# Editing a minibinder against a Chloroflexota DUF2281 domain-containing protein

Target (possibly one domain of the protein): MAVAQPSVMFYEILDFLASLPTPEQIIAFKPSETLDQRLYYLLDQNQHDALTDEERSELDEFLRMNHFMNMLKIRMREKLAAS

Starting minibinder, 94 residues: KKKLSAKKRFEERLKYAEKLEEENGVGKFFSRFLEMFYVLGKIAEEKGGEDEEEEEEFEDEDEDDDDKVEAYFELLDDGVDIFIDDIEAEIAAQ

Predicted complex (target, then binder):
Amino acid sequence: MAVAQPSVMFYEILDFLASLPTPEQIIAFKPSETLDQRLYYLLDQNQHDALTDEERSELDEFLRMNHFMNMLKIRMREKLAAS
Amino acid sequence: KKKLSAKKRFEERLKYAEKLEEENGVGKFFSRFLEMFYVLGKIAEEKGGEDEEEEEEFEDEDEDDDDKVEAYFELLDDGVDIFIDDIEAEIAAQ
């Protein structure tokens, strides 16, 4: 497995956004079951100081992507209120 | 009219964000977001057929593709704004 590979979350968000979601679909966006299982694993490994460098990078990317999606949801709520 | 404005804003804001990232050397996460926005921008162009501004065919009845293209660029513009805010916050934290 190559170092610095984009996380599964990145690919899922890219695919989701490429599908042209409505503001309502963006607000309702939730990680897939696969992402939830992966996140659980990464958080458990982090709690035990057992993350590899690759896994640490993956967890960091997940948290940043989650932040991005949360901010995007706020923007979508504002857009719906203005229409 | 609106789709051209949103596309132009997206492209200008993305260029600005790219310059900020390069000049300040902020994290690899931002490089991934730049790639994501470029890919999404190309997808939006493909769905909209932006090669010639197909106005001569039938401008008053062909709104499904134009609505999707407008929505893509409006979404991308919002995303780039968030991205720029994050870059600027990272720079300010240095």
């Amino acid at each position: 497995m190559a170092v610095a590979q984009p996380s599964v979350m990145f690919y899922e968000i890219l695919d989701f956004l490429a599908s042209l979601p409505t503001p309502e679909q963006i607000i309702a966006f939730k990680p897939s079951e696969t992402l939830d299982q992966r996140l659980y694993y990464l958080l458990d490994q982090n709690q035990h100081d057992a993350l590899t460098d690759e896994e640490r990078s993956e967890l960091d990317e997940f948290l940043r992507m989650n932040h991005f999606m949360n901010m995007l949801k706020i923007r979508m709520r504002e857009k719906l209120a203005a229409s | 009219k609106k789709k051209l404005s949103a596309k132009k804003r997206f492209e200008e804001r993305l260029k600005y964000a790219e310059k900020l990232e390069e000049e300040n050397g902020v994290g690899k996460f931002f490089s991934r977001f730049l790639e994501m926005f470029y890919v999404l921008g190309k997808i939006a162009e493909e769905k909209g057929g932006e090669d010639e501004e197909e106005e001569e065919e039938f401008e008053d009845e062909d709104e499904d593709d134009d609505d999707k293209v407008e929505a893509y660029f409006e979404l991308l513009d919002d995303g780039v704004d968030i991205f720029i805010d994050d870059i600027e916050a990272e720079i300010a934290a240095q």

The site was mostly helical, with a hydrophobic surface that included target Phe10, Leu14, Leu17, Met65, Phe68 and Leu72, alongside the charged Glu61, Arg64, Arg75 and Lys79. The binder met it with helices 2 and 4.

All structures and outcomes here were computed from predicted interfaces, not measured. Each mutant was built on and compared with the baseline, the best design up to that point.

## L75Q/D85P

L75Q/D85P was predicted to impair binding severely, and the mutant could not be placed reliably on the target. In binder helix 4, Leu75 had rested against target Ile26 and Leu72, while Asp85 had formed a salt bridge with target Arg75. Glutamine is a polar partner for a greasy patch, and proline lacks the backbone NH that a helix uses for hydrogen bonding. Either could have been responsible.

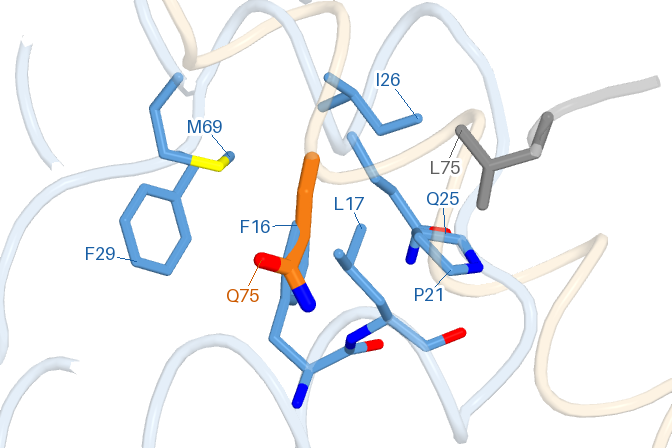
L75Q laid onto the baseline pose near target Leu17, Pro21 and Ile26, with the old side chain gray, the new one orange and target residues blue. Here and below, any dashes link polar atoms that lie close in one sampled model; the discussion ignores those that don't recur across predictions.

## F29Y/M36P

By the model, F29Y/M36P was less likely to bind. In binder helix 2, Phe29 had covered target Glu61, Arg64 and Met65; tyrosine kept only Arg64 and added a hydrogen bond to target Asp60. Binder residue 36 traded target Phe10 and Phe68 for Leu14. Lost hydrophobic coverage or a proline-strained helix may have outweighed the contacts gained elsewhere.

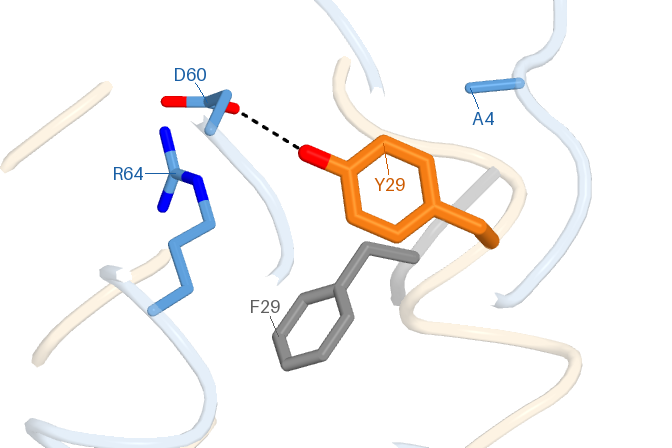
F29Y with target Ala4, Asp60 and Arg64, the old binder laid onto the new pose.

## F29L/F33L/G79V

Predicted binding was impaired by F29L/F33L/G79V. Binder Leu29 reached only target Arg64, and Leu33 lost the phenylalanine's hold on target Met65 and Phe68. On binder helix 4, Val79 and Phe83 picked up target Phe68, but that apparently did not compensate for the shorter reach of the leucines.

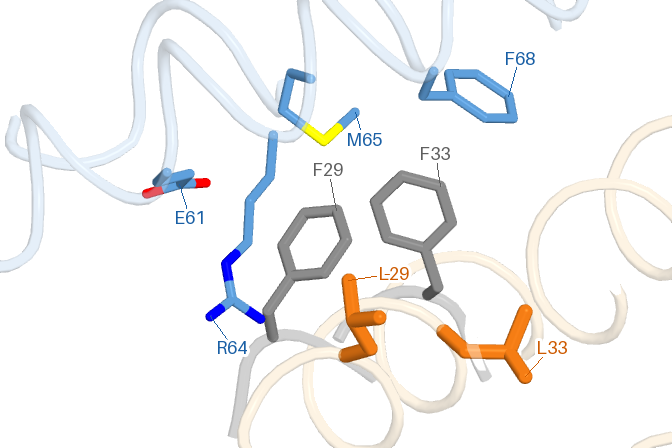
F29L and F33L beside target Glu61, Arg64, Met65 and Phe68.

## F29Y/Y72V/L75E

The model made F29Y/Y72V/L75E far less likely to bind and gave no trustworthy arrangement of the complex. Besides altering binder Phe29 again, this mutant shortened binder Tyr72, which had lain against target Ala18 and Leu20. It also put a charge where binder Leu75 had met target Ile26 and Leu72. Burying a carboxylate is costly, though that edit was not isolated.

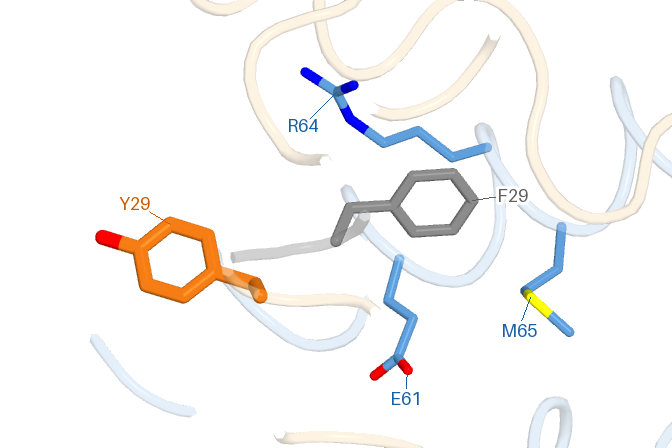
F29Y laid onto the baseline pose, with target Glu61, Arg64 and Met65.

## K28S/F33M

K28S/F33M was predicted to improve binding, and both helix 2 edits entered the baseline. Binder residue 28 had no stable target contact before or after, and Met33 retained target Met65 and Phe68. The gains came elsewhere: binder Phe30 packed against target Arg64, binder Glu90 formed a salt bridge with that arginine, and binder Met36 reached target Leu14. Flexible methionine may have let the helices settle differently, but the serine could also have contributed.

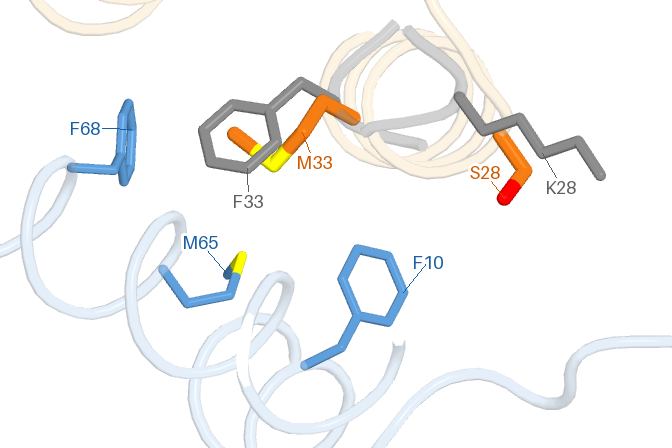
F33M and K28S, shown with target Phe10, Met65 and Phe68.

## R32N/K47L/D86M

With R32N/K47L/D86M the design became more likely to bind, by the model, and all three edits were carried forward. In binder helix 2, Asn32 gave up the salt bridge to target Glu61 but kept Pro6 and Phe10, while Leu47 touched target Leu20 as lysine had. In helix 4, Met86 replaced a hydrogen bond to target His67 with packing across Arg64, His67 and Phe68. A long nonpolar chain plausibly suits those rings and the arginine's hydrocarbon stem, although the credit belongs to the set.

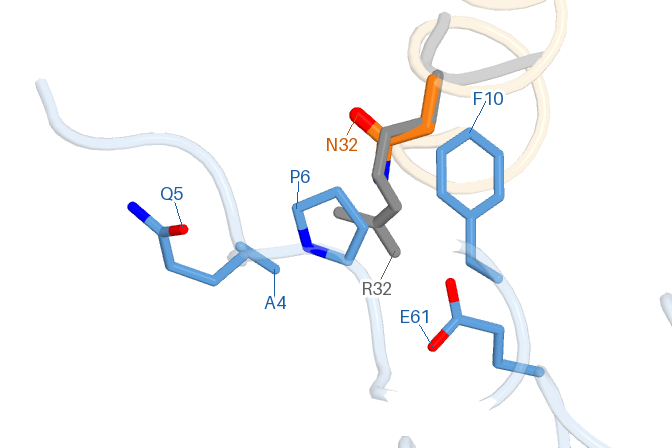
R32N among target Ala4, Gln5, Pro6, Phe10 and Glu61.

## L75V/D78A

L75V/D78A left predicted binding about the same and was not kept. Binder Val75 still met target Ile26 and Met76, but no longer Leu72. Binder Ala78 lost the aspartate's salt bridges to target Arg75 and Lys79. Binder Glu74, a helical turn away, took over the lysine, which may have cushioned the loss.

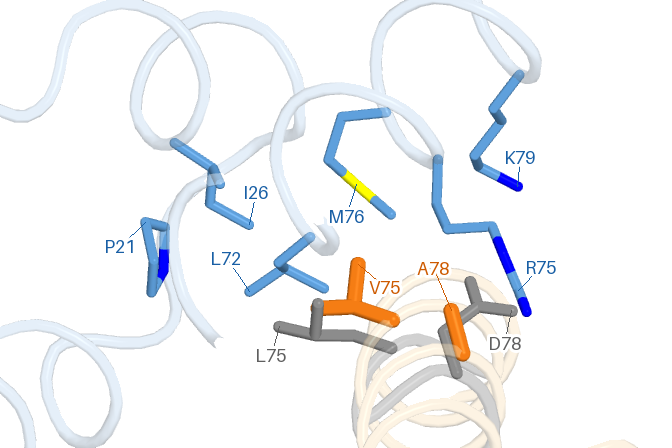
L75V and D78A with target Ile26, Leu72, Arg75, Met76 and Lys79.

## E54A/E74S

The model found E54A/E74S about as likely to bind as the baseline, which stayed in place. Binder residue 54, on helix 3, had no lasting target contact in either form. On helix 4, Ser74 hydrogen-bonded to target Lys79, which glutamate had only grazed. Such bonds compete with water, perhaps explaining the lack of benefit.

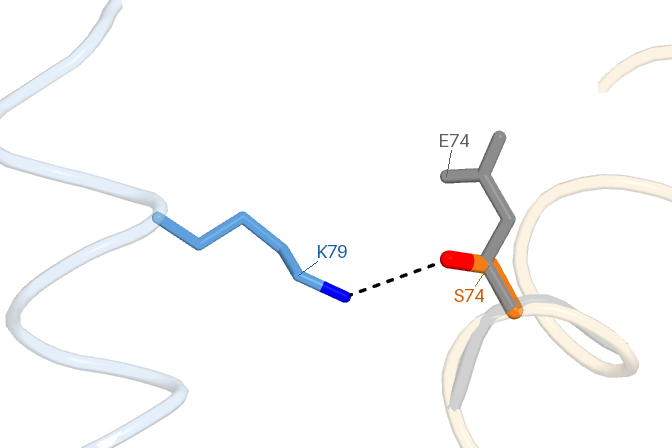
E74S next to target Lys79.

## N32P/M36F

N32P/M36F sharply impaired predicted binding. Binder Phe36 kept target Phe10, Leu14 and Leu17 and added Ile13 and Met65. However, binder Pro32 lost the asparagine's packing against target Pro6 and Phe10, binder Phe29 came off target Met65, and binder Glu90 lost its bridge to target Arg64. Proline may have distorted helix 2, or the bulky ring may have displaced its neighbours.

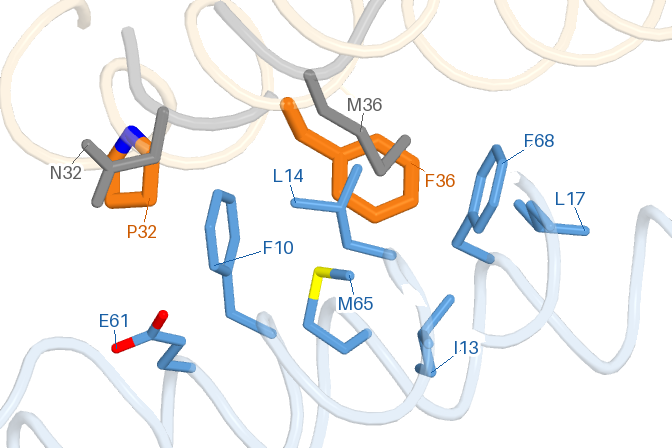
M36F and N32P amid target Phe10, Ile13, Leu14, Leu17, Glu61 and Met65.

## F30A/L75I/D81E

Modelled binding was essentially unchanged by F30A/L75I/D81E, so the baseline stood. Binder Ala30 lost contact with target Arg64, while binder Ile75 exchanged target Leu72 for Pro23 and held Ile26 and Met76. Binder Glu81 preserved the salt bridge to target Arg75. Both helix 4 edits conserved their chemistry, and the ring at position 30 seemed dispensable in this combination.

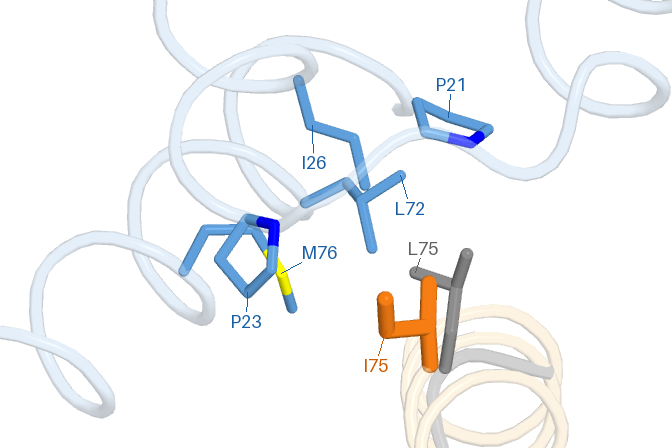
L75I near target Pro21, Pro23, Ile26, Leu72 and Met76.

## D78A/E88L

D78A/E88L was predicted neither to improve nor to impair binding appreciably, and was set aside. Binder Ala78 again dropped the bridges to target Arg75 and Lys79, and binder Glu74 again paired with the lysine. Residue 88, further along helix 4, made no consistent contact either way. Neighbouring acids appeared able to cover for Asp78.

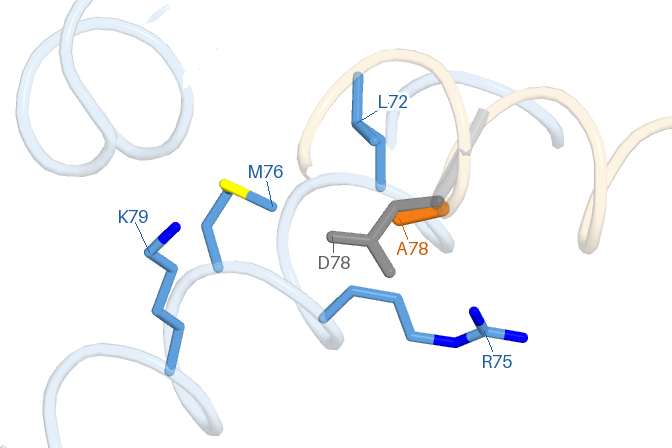
D78A beside target Leu72, Arg75, Met76 and Lys79.

## I43F/D81L/I82L

I43F/D81L/I82L came out level with the baseline in predicted binding and was not adopted. On binder helix 2, Phe43 made fuller contact with target Ala18. On helix 4, Leu81 lost target Arg75, and Leu82 kept target Met71 and Leu72 but released Phe68 and Arg75. Binder Met86 gained target Met71, so gains and losses may have cancelled.

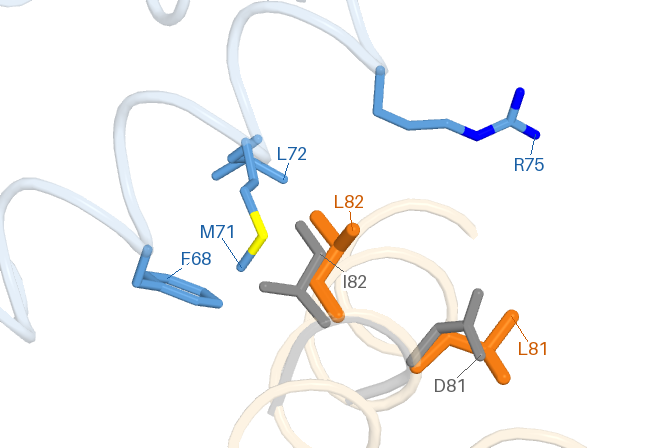
I82L and D81L with target Phe68, Met71, Leu72 and Arg75.

## F30W/F37M/Y72L

By the model, F30W/F37M/Y72L made binding less likely. Binder Trp30 and Met37 kept their respective target partners, Arg64 and Phe68. Binder Leu72 still touched target Leu20 but had no hydroxyl to continue the tyrosine's hydrogen bond to the target Leu17 backbone. Binder Met36 also lost target Leu17, and binder Leu75 lost target Leu72, suggesting a wider loosening of the hydrophobic interface.

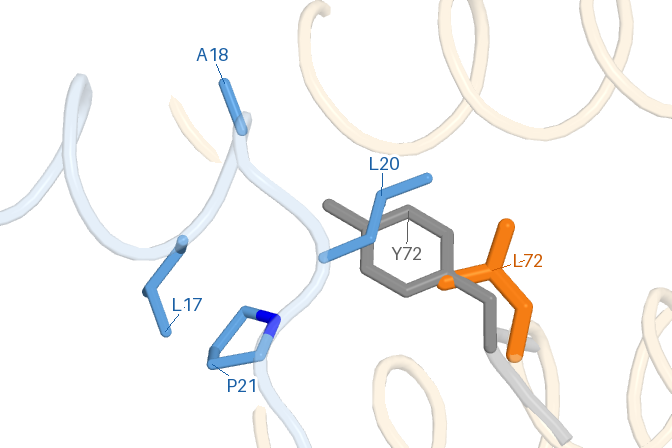
Y72L near target Leu17, Ala18, Leu20 and Pro21.

## Y72E/E90M

Y72E/E90M was predicted to impair binding greatly, leaving no dependable pose to inspect. These edits changed widely separated contacts of binder helix 4: Tyr72 at target Leu17 and Leu20, and Glu90 at target Arg64. Glutamate probably suited the leucine patch poorly, and methionine cannot form a salt bridge.

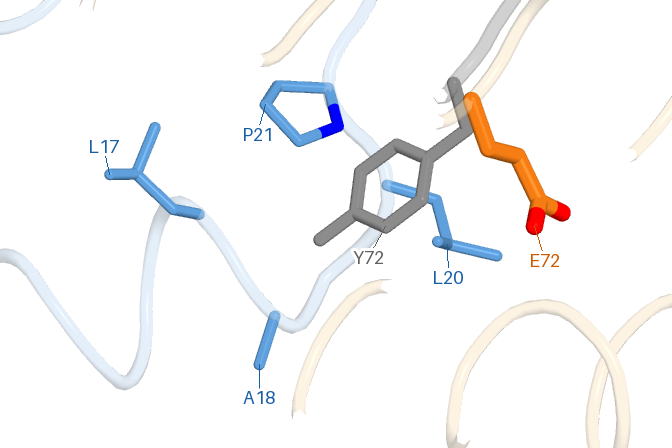
Y72E laid onto the baseline pose, with target Leu17, Ala18, Leu20 and Pro21.

## Y72R/D81R/D85S

Y72R/D81R/D85S made little difference to computed binding and was not retained. Binder Arg72 lost the backbone hydrogen bond but still lay against target Leu20, presumably using its long stem. Binder Arg81 put a like charge near target Arg75, with which binder Ile82 and Ser85 lost touch. The contacts do not explain why this was tolerated.

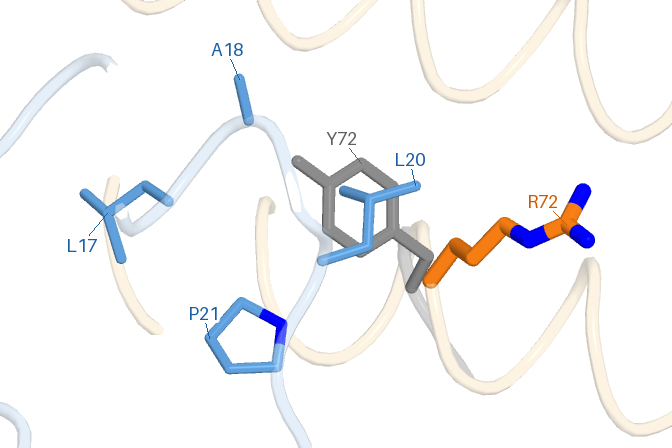
Y72R alongside target Leu17, Ala18, Leu20 and Pro21.

## S28V/I82Y

The S28V/I82Y mutant was less likely to bind, according to the model. Binder Val28 gained packing against target Ala4. Binder Ile82 had nestled among target Phe68, Met71, Leu72 and Arg75, whereas tyrosine kept only Met71, and binder Asp81 also stopped packing against target Arg75. The ring was probably too large for this spot, though its effect was not isolated.

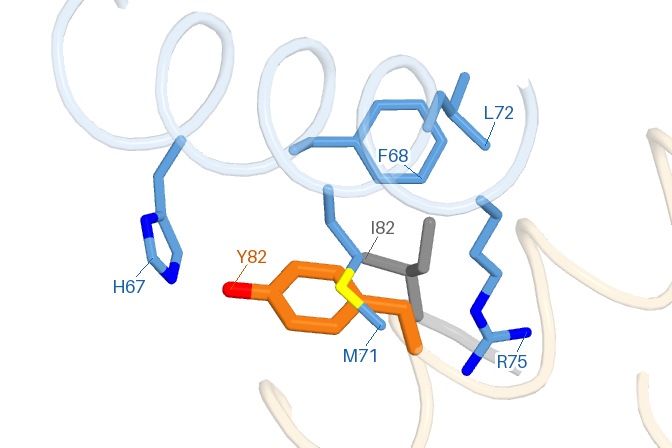
I82Y among target His67, Phe68, Met71, Leu72 and Arg75.

## F30L/M86L

F30L/M86L impaired modelled binding. Binder Leu30 lost target Arg64, and binder Leu86 merely brushed target His67, where methionine had spanned Arg64, His67 and Phe68. Since alanine at position 30 had been tolerated in another combination, the shorter, branched chain at 86 is the likelier cause.

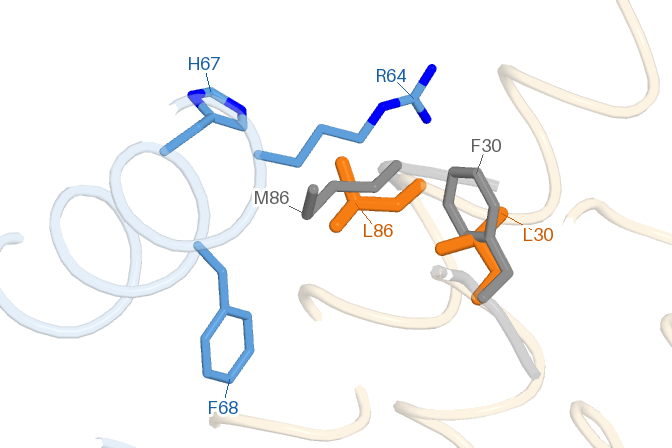
M86L and F30L with target Arg64, His67 and Phe68.

## The resulting design

The best design carried K28S/R32N/F33M/K47L/D86M. Its interface was confidently predicted, and by the model it was far more likely to bind than the start.

Final sequence: KKKLSAKKRFEERLKYAEKLEEENGVGSFFSNMLEMFYVLGKIAEELGGEDEEEEEEFEDEDEDDDDKVEAYFELLDDGVDIFIDMIEAEIAAQ

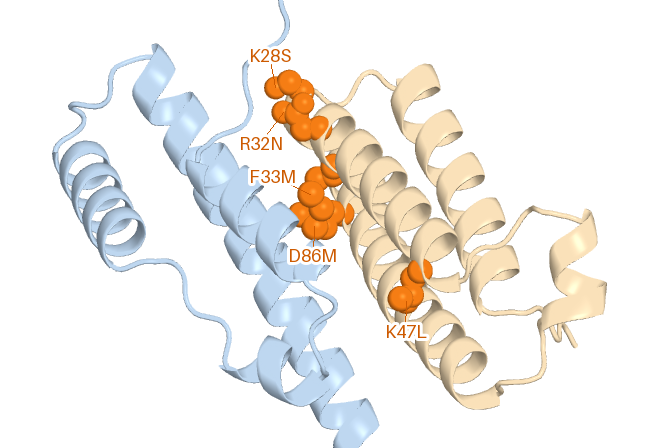
The final complex, with the target pale blue, the binder pale orange and side chains that differ from the start as orange spheres.

## What this target wants from a binder

The predictions favor a broad hydrophobic face across two helices, though the grouped edits make each preference an inference. On binder helix 2, that means Phe29 and flexible Met33 over target Met65, Phe37 on target Phe68, and Met36 and Leu40 along target Leu14 and Leu17.

On binder helix 4, they favor tyrosine at 72 beside target Leu20 (arginine was tolerated), an aliphatic residue at 75 against target Ile26, isoleucine or leucine at 82 against target Met71 and Leu72, and methionine's reach at 86. Binder acids complement target Arg64, Arg75 and Lys79, but the bridges from 78 and 81 appeared individually expendable.

The mutants they disfavor included those with proline in an interface helix, glutamate at binder 72, a polar or charged residue at 75, a bulky ring at 82 or leucine at 86.